User: How does an antibody grip a surface that mixes acidic side chains, lysines and nonpolar patches across helices and loops? The target is a bacterial MmcQ/YjbR family DNA-binding protein, and the binder is an antibody Fv.

Target: MPTNNFPFDLVRKLAMTLPNVVEGTVHGAPSWKLNGKLLACQAVHKSAEPNSLLVKMSPADRKQLLSAEPDTYYVTEHYANASVILVRLDQINSKALKSLLKTSWLFLSEE

Starting Fv: VH: QVQLVQSGAEVRKPGASVKVSCKASGDSFSKSSFSWVRQAPGQGLEWMGSIVPIFGSTAYAQKFQGRVTITADESTSTAYMELSSLRSEDTAIYYCARSSSYSSFFESWGKGTLVTVSS VL: DIQMTQSPSTLSASIGDRVTITCRASEGIYKQLAWYQQKPGKAPKLLIYKASNLQSGAPSRFSGSGSGTDFTLTISSLQPDDFATYYCQQILDEVSTFGGGTKLEIK

Predicted structure:
């Protein structure tokens, strides 16, 4: 069975196409920021499942995504009051990931 | 719970173009993915292309590249598909379909628009 | 574009039978596959997404399995309402494709 040996390589490729996004690390894991604000990072908090991406997301867009694809998107109690969504990278396709990151970029640009 | 309302049946001659509309009800038009899928009489489903309206990003099946144009109008929550250089084999029902999460699986479908191409 | 080969093209079965329909992708698509049911004169209806997730409202006798290139749709005990044509769809990338369809006829 083919697997994505480097799931965050695709995230990096897509995030780095966005204007003014800078790659970094958070707790030793990859992160991407727009103008100093976290756009996305590998989710390493103990509440998150392995192979999860944390993405900045408006509460309205989070609600829509959780309803539409509960097997792909989730939120834990730890993150319930934050404007973020958790993504199971084994469940998302490249089209959706690209659109998700662009949506996050737009959200942060409007703050 | 999104409803997709498509424009009415069309008759065209070979060589002409047709533009079919798909109006979405509900609040999530711009951040959804819309696709066009056709079905010739007695035949299977054929994916033509897609758009994500907020970004204007499109993708097209290789077979239709250069003949199909998919657009969206956010102010009217309407997606469009235009197929040019029509031939008799383009006679089909044209469906619009929606995915609420940018993914390509379709929770909502229009009822279809019959396009007949005949001389 | 990724080709989807669906088999059989036509299947006749009796009420109560276990029915299996298969779909093969021309290259690996992980679990990025959906199944649709279409009844005559109607638009398709989503049954299964991401190979194995039953869509809300779909009967529990439907199940999907597979990953990579080989996928199956199973109906555990065929009912009269299951007379329809079934399509698989790969949803891996920006360009999607459908299989050729399987027409399920009730004996």
């Amino acid at each position: 069975m083919p697997t994505n040996n480097f799931p965050f390589d695709l995230v990096r490729k897509l995030a780095m196409t966005l204007p003014n996004v800078v790659e970094g690390t958070v707790h030793g894991a990859p992160s991407w920021k727009l103008n100093g604000k976290l756009l996305a990072c590998q989710a390493v908090h103990k509440s998150a499942e392995p192979n999860s991406l944390l993405v900045k997301m408006s509460p309205a867009d989070r609600k829509q995504l959780l309803s539409a694809e509960p097997d792909t998107y989730y939120v834990t109690e730890h993150y319930a009051n934050a404007s973020v969504i958790l993504v199971r990278l084994d469940q998302i396709n490249s089209k959706a990931l690209k659109s998700l990151l662009k949506t996050s970029w737009l959200f942060l640009s409007e703050e | 719970q999104v409803q997709l309302v498509q424009s009415g049946a069309e008759v065209r001659k070979p060589g002409a173009s047709v533009k079919v509309s798909c109006k979405a009800s509900g609040d999530s038009f711009s951040k959804s993915s819309f696709s066009w899928v056709r079905q010739a009489p007695g035949q299977g489903l054929e994916w033509m292309g897609s758009i994500v309206p907020i970004f204007g990003s499109t993708a097209y099946a290789q077979k239709f590249q250069g003949r199909v144009t998919i657009t969206a109008d956010e102010s009217t929550s309407t997606a469009y598909m235009e197929l040019s250089s029509l031939r008799s084999e383009d006679t089909a029902i044209y469906y619009c379909a929606r995915s609420s999460s940018y993914s390509s699986f379709f929770e909502s479908w229009g009822k279809g628009t019959l396009v007949t191409v005949s001389s | 574009d990724i080709q989807m080969t669906q088999s059989p093209s036509t299947l006749s079965a009796s009420i109560g039978d276990r029915v299996t329909i298969t779909c093969r992708a021309s290259e690996g698509i992980y679990k990025q596959l959906a199944w649709y049911q279409q009844k005559p004169g109607k638009a398709p209806k989503l049954l299964i997404y991401k190979a194995s997730n039953l869509q809300s409202g779909a009967p529990s006798r439907f199940s999907g399995s597979g990953s990579g290139t080989d996928f199956t749709l199973t109906i555990s005990s065929l009912q009269p309402d299951d007379f329809a044509t079934y399509y698989c769809q790969q949803i891996l990338d920006e360009v999607s494709t459908f299989g050729g369809g399987t027409k399920l006829e009730i004996k």

Advisor: It has to cover nonpolar surface while finding partners for the polar groups it buries. Every structure and binding effect here is computed, not measured. Numbering runs sequentially along each chain; HC and LC mark the binder's heavy and light chains, and unprefixed residues are the target's. Each candidate is compared with the baseline, the best design so far.

User: HC S32, in CDR-H1, has no steady target contact. True or false: HC S32L changes predicted binding very little.

Advisor: False; predicted binding deteriorates sharply, and no reliable pose emerges. Contacts don't explain this, though leucine's bulk may disturb the loop.

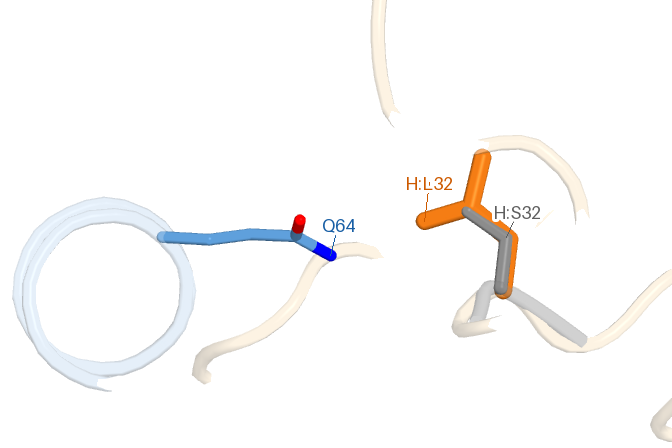
HC S32L overlaid on the baseline pose near Q64, with old side chains gray, new ones orange and target residues blue. Dashes in these pictures mark polar contacts in a single prediction; the text counts only contacts that most of the models share.

User: HC S103 in CDR-H3 hydrogen-bonds to E69, and framework residue LC Y49 to D71. Is HC S103V + LC Y49F predicted to bind better?

Advisor: No, far worse, with an uncertain pose. Each mutation removes a hydroxyl that serves an acidic loop residue, a plausible cost that can't be divided between them.

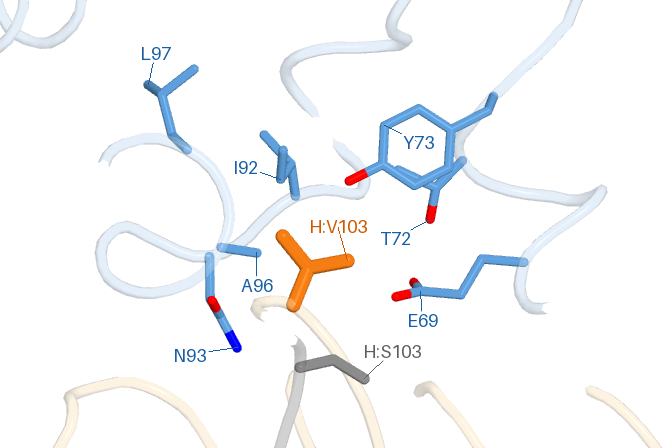
HC S103V overlaid on the baseline pose, with E69, T72 and N93.

User: Describe the predicted effect of HC S103L + LC I91L. The serine bonds to E69, while the isoleucine, in CDR-L3, bonds to N93 through its backbone.

Advisor: Predicted affinity falls steeply, and the placement is unreliable. Leucine could keep that backbone bond in principle, but it can't replace the serine's hydroxyl. Altered shape at either position may also matter.

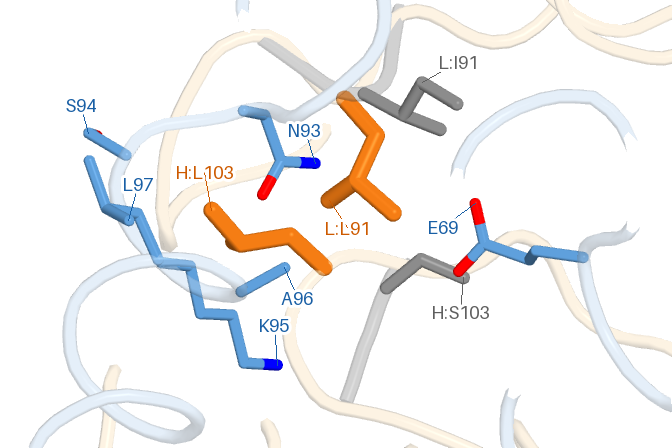
HC S103L + LC I91L overlaid on the baseline pose, with E69, N93 and A96.

User: LC D93, in CDR-L3, hydrogen-bonds to S94. True or false: LC D93T leaves predicted binding much as it is.

Advisor: True, so the baseline stays. Threonine only grazes S94. HC S101 trades its E69 contacts for a backbone bond to S99, HC Y102 shifts from A96 to L65, and LC Y30 bonds to the N4 backbone. The aspartate's bond seems dispensable, perhaps because these rearrangements compensate.

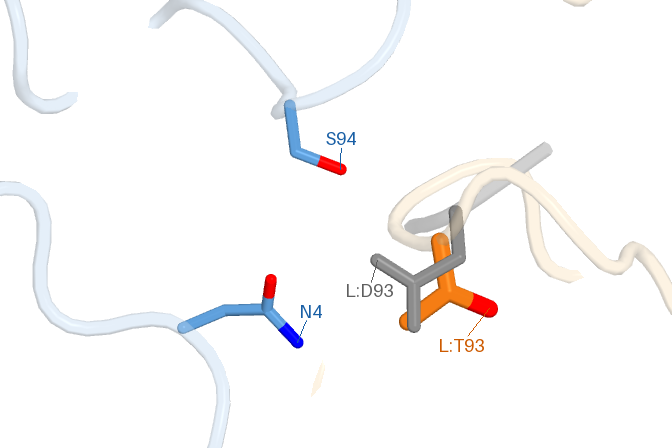
LC D93T, with N4 and S94.

User: HC S33, in CDR-H1, hydrogen-bonds to K95. Is HC S33T the better binder in the predictions?

Advisor: No, much worse, and its pose is in doubt. Threonine keeps the hydroxyl, so the added methyl may crowd the site or turn that hydroxyl away from the lysine.

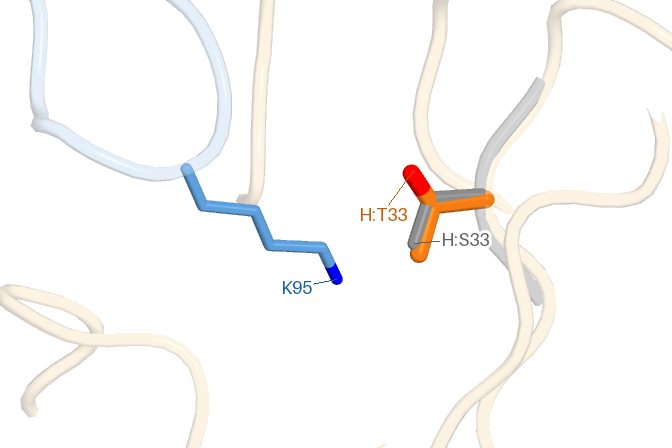
HC S33T overlaid on the baseline pose beside K95.

User: HC S100 in CDR-H3 and LC I91 make backbone hydrogen bonds to Q64 and N93, respectively. What does HC S100E + LC I91G do to predicted affinity?

Advisor: It falls, with no dependable pose. Backbone bonds rely on loop shape, which a longer, charged glutamate or a flexible glycine could upset.

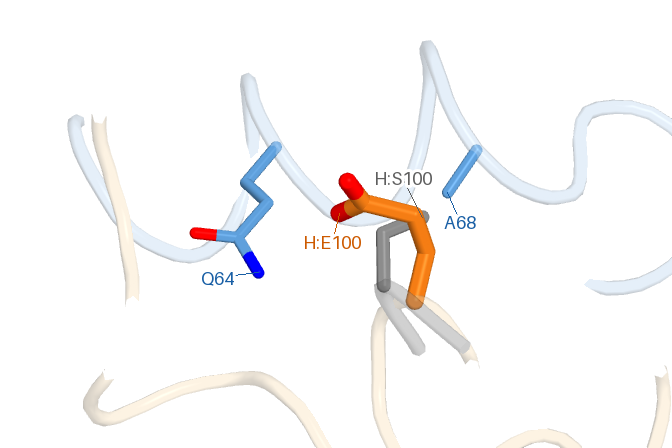
HC S100E overlaid on the baseline pose, with Q64 and A68.

User: HC S101 packs against E69 and hydrogen-bonds to it. LC E94, in CDR-L3, rests against K95 and forms a salt bridge with K98. True or false: HC S101Y + LC E94Q hardly alters predicted binding.

Advisor: False; it deteriorates greatly, and the predicted placement is unclear. Glutamine gives up the charge that complements K98, and tyrosine's rigid ring may not fit. Either could be responsible.

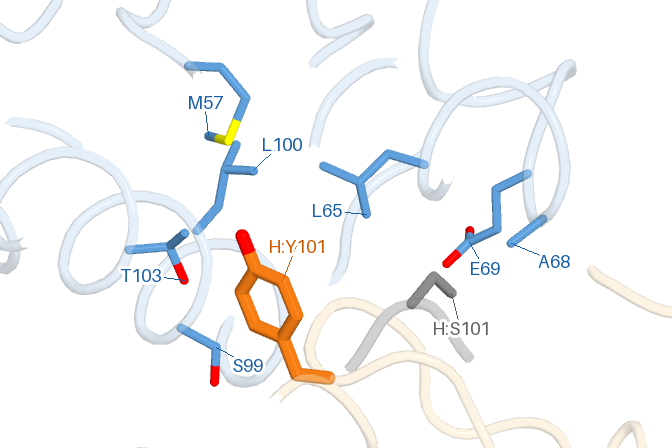
HC S101Y overlaid on the baseline pose, with L65, E69 and S99.

User: HC F55, in CDR-H2, lies against helical residues S99 and K102, and the HC S100 backbone bonds to Q64. Is HC F55Y + HC S100T predicted to be better?

Advisor: No, worse, without a trustworthy pose. Both changes look conservative, but burying a new hydroxyl or adding a branch within CDR-H3 might be costly.

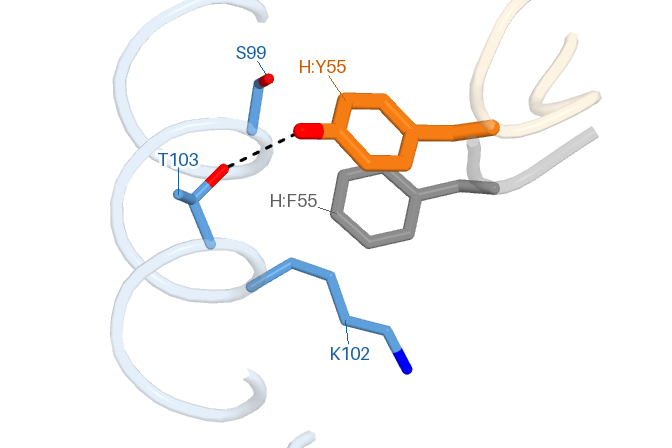
HC F55Y, with S99, K102 and T103.

User: LC Y30, in CDR-L1, packs against P2, while LC L92, in CDR-L3, just brushes N93 and S94. Describe the predicted change from LC Y30R + LC L92Q.

Advisor: Predicted affinity rises greatly, and this becomes the baseline. Arginine hydrogen-bonds to the backbone of L89, D90 and I92, while glutamine remains marginal. Arginine's hydrogen-bond donors suit exposed carbonyls where a helix gives way to a loop. That is the likelier explanation, although neither mutation is tested alone.

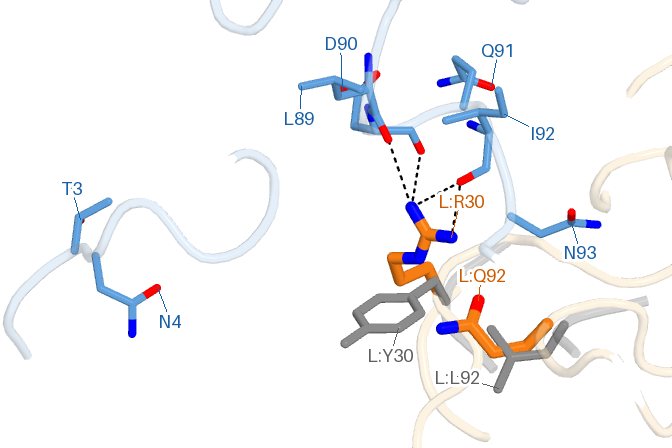
LC Y30R + LC L92Q, with L89, D90, I92 and N93.

User: HC S57, in CDR-H2, grazes K102, and LC E94 pairs with K98. True or false: HC S57R + LC E94V makes little difference to predicted binding.

Advisor: False; predicted binding is far weaker and the pose unresolved. The pair adds positive charge near one lysine and removes negative charge beside another, so both changes probably suit this basic helix poorly.

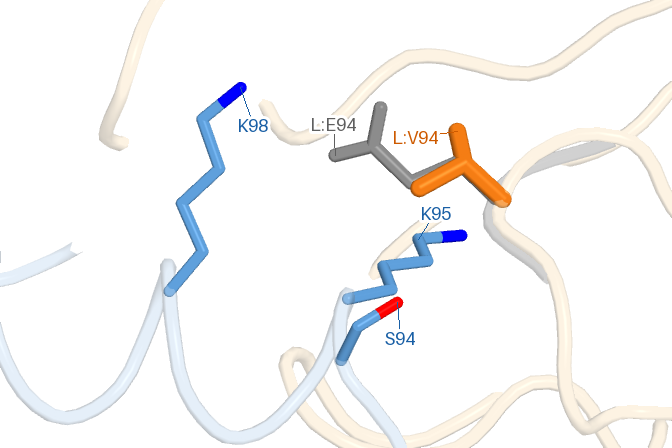
LC E94V overlaid on the baseline pose, with S94, K95 and K98.

User: In CDR-H3, HC S103 bonds to E69 and HC F105 packs against it. Is HC S103K + HC F105K predicted to bind better?

Advisor: No, far worse, and no convincing pose appears. Lysines might seem to suit a glutamate, but partly burying neighboring positive charges while losing an aromatic ring could outweigh any attraction.

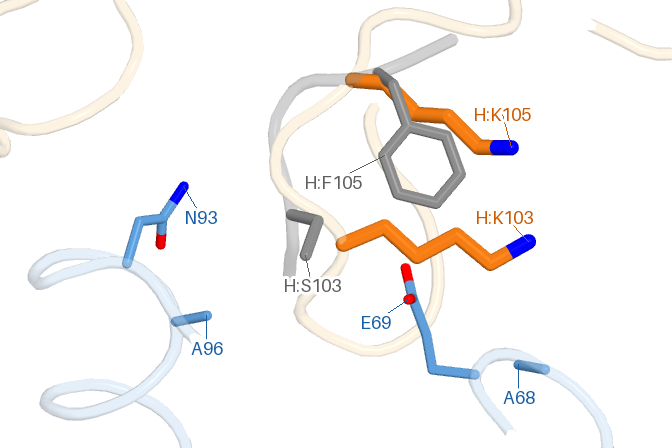
HC S103K + HC F105K, with A68, E69, N93 and A96.

User: HC Y102, in CDR-H3, packs against A96 and S99 and hydrogen-bonds to T103. How does predicted affinity respond to HC Y102F?

Advisor: It rises, and the mutation joins the baseline. Phenylalanine keeps the packing without the T103 bond, and LC N53 gains packing and a hydrogen bond with D71. The ring appears to be what counts here; the hydroxyl may cost more to bury than its bond repays.

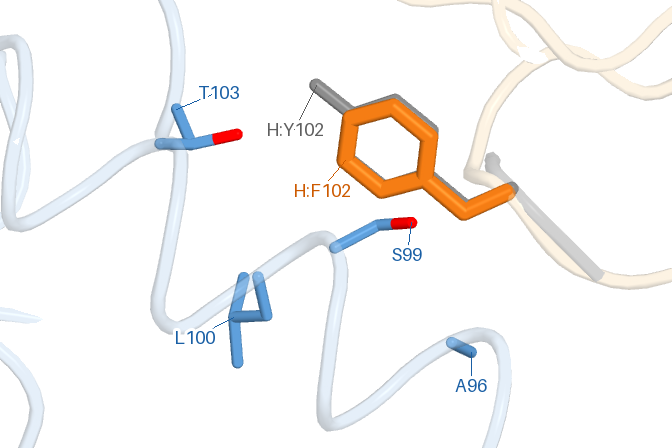
HC Y102F, with A96, S99, L100 and T103.

User: HC F55 now packs against S99, K102 and L106, and LC Q32, in CDR-L1, bonds to the Q91 backbone. True or false: HC F55D + LC Q32Y barely shifts predicted binding.

Advisor: False; it drops sharply in the prediction. Tyrosine bonds to the backbone of Q91 and N93 and packs against I92 and N93, and HC F102 reaches L65. But aspartate merely brushes K98, HC K31 loses its packing on D61, and the bonds from HC S100 to Q64 and HC S101 to E69 disappear. Losing the ring's cover over the helix plausibly outweighs the gains, though tyrosine could also displace the binder.

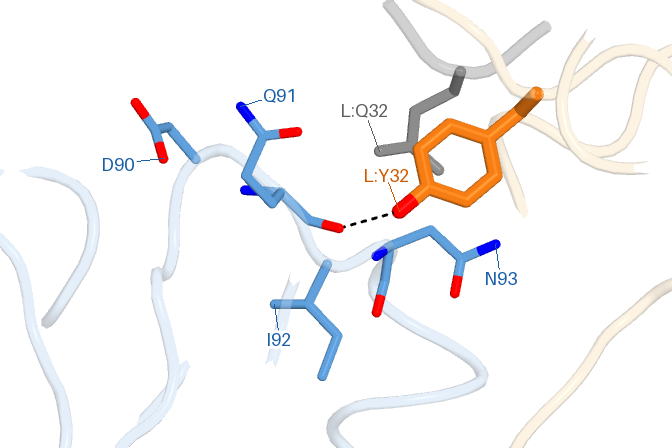
LC Q32Y, with D90, Q91, I92 and N93.

User: HC K31, in CDR-H1, packs against D61 and forms a salt bridge with it. HC S57 has no steady contact in this baseline. Is HC K31R + HC S57D predicted to be better?

Advisor: Yes, and both carry forward. Arginine preserves the D61 contacts, while aspartate adds a salt bridge with K102. That new pairing is the likely benefit and fits the poorer prediction with arginine at HC 57, but neither candidate isolates the position.

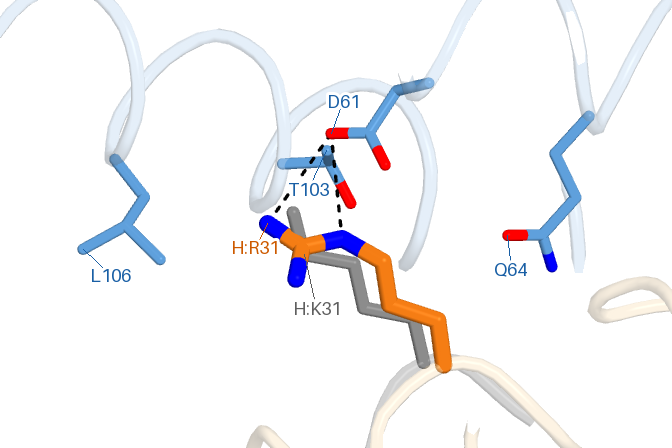
HC K31R, with D61, Q64, T103 and L106.

User: HC S101 now only skims A68 and E69. Describe the predicted change from HC S101M.

Advisor: Predicted affinity rises, and the mutation is kept. Methionine packs against S99 and bonds to it through its backbone. Serine makes that backbone bond in the LC D93T candidate, so added packing seems the better explanation. A flexible side chain may fit where tyrosine's ring might not.

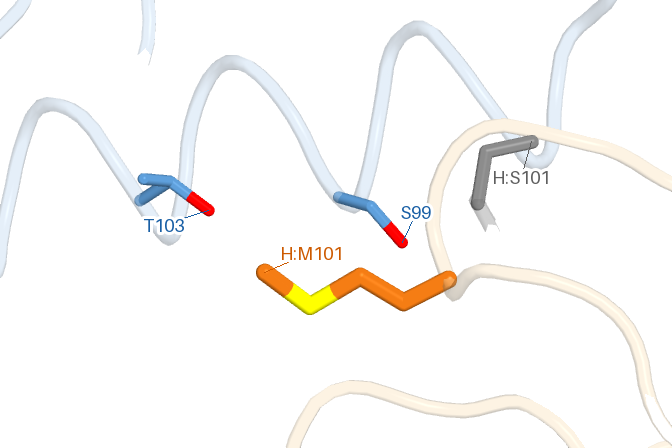
HC S101M, with the previous binder overlaid on the new pose beside S99 and T103.

User: Which design is best overall?

Advisor: The one carrying HC K31R + HC S57D + HC S101M + HC Y102F + LC Y30R + LC L92Q. It is predicted to bind far better than the start, with a confidently modelled interface.

Final Fv: VH: QVQLVQSGAEVRKPGASVKVSCKASGDSFSRSSFSWVRQAPGQGLEWMGSIVPIFGDTAYAQKFQGRVTITADESTSTAYMELSSLRSEDTAIYYCARSSMFSSFFESWGKGTLVTVSS VL: DIQMTQSPSTLSASIGDRVTITCRASEGIRKQLAWYQQKPGKAPKLLIYKASNLQSGAPSRFSGSGSGTDFTLTISSLQPDDFATYYCQQIQDEVSTFGGGTKLEIK

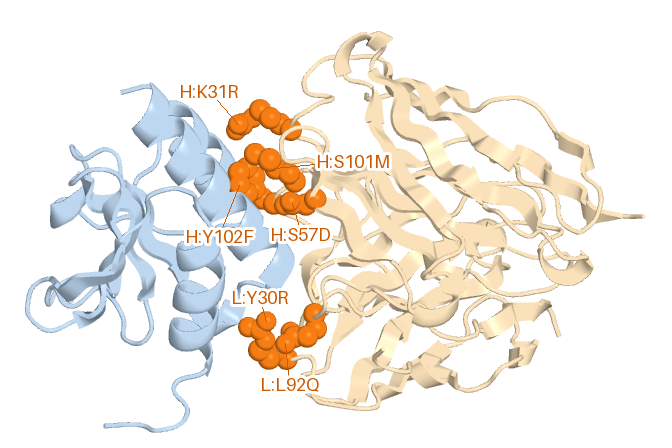
The whole final complex, with the target pale blue, the binder pale orange and side chains that differ from the start as orange spheres.

User: What does this target want from a binder?

Advisor: The predictions favor nonpolar packing on its helices: HC F102 against L65, S99, L100 and T103, HC M101 against S99, and HC I54 and HC F55 against L106, with that ring also covering K102.

Around this, they favor matched charges: HC R31 with D61, LC K50 with E69, HC D57 with K102 and LC E94 with K98. The backbone from D90 to I92 suits hydrogen-bond donors, supplied by LC R30, LC Q32 and LC K50. N93 bonds to HC S104 and the LC I91 backbone, and K95 to HC S33 and the HC S103 backbone.

They disfavor leucine at HC 32, even threonine at HC 33, and tyrosine relative to phenylalanine at HC 102. On the weaker evidence of paired mutations, they also argue against enlarging HC S100 or HC S103, replacing HC F55, neutralizing LC E94 or facing the lysine-bearing helix with positive charge.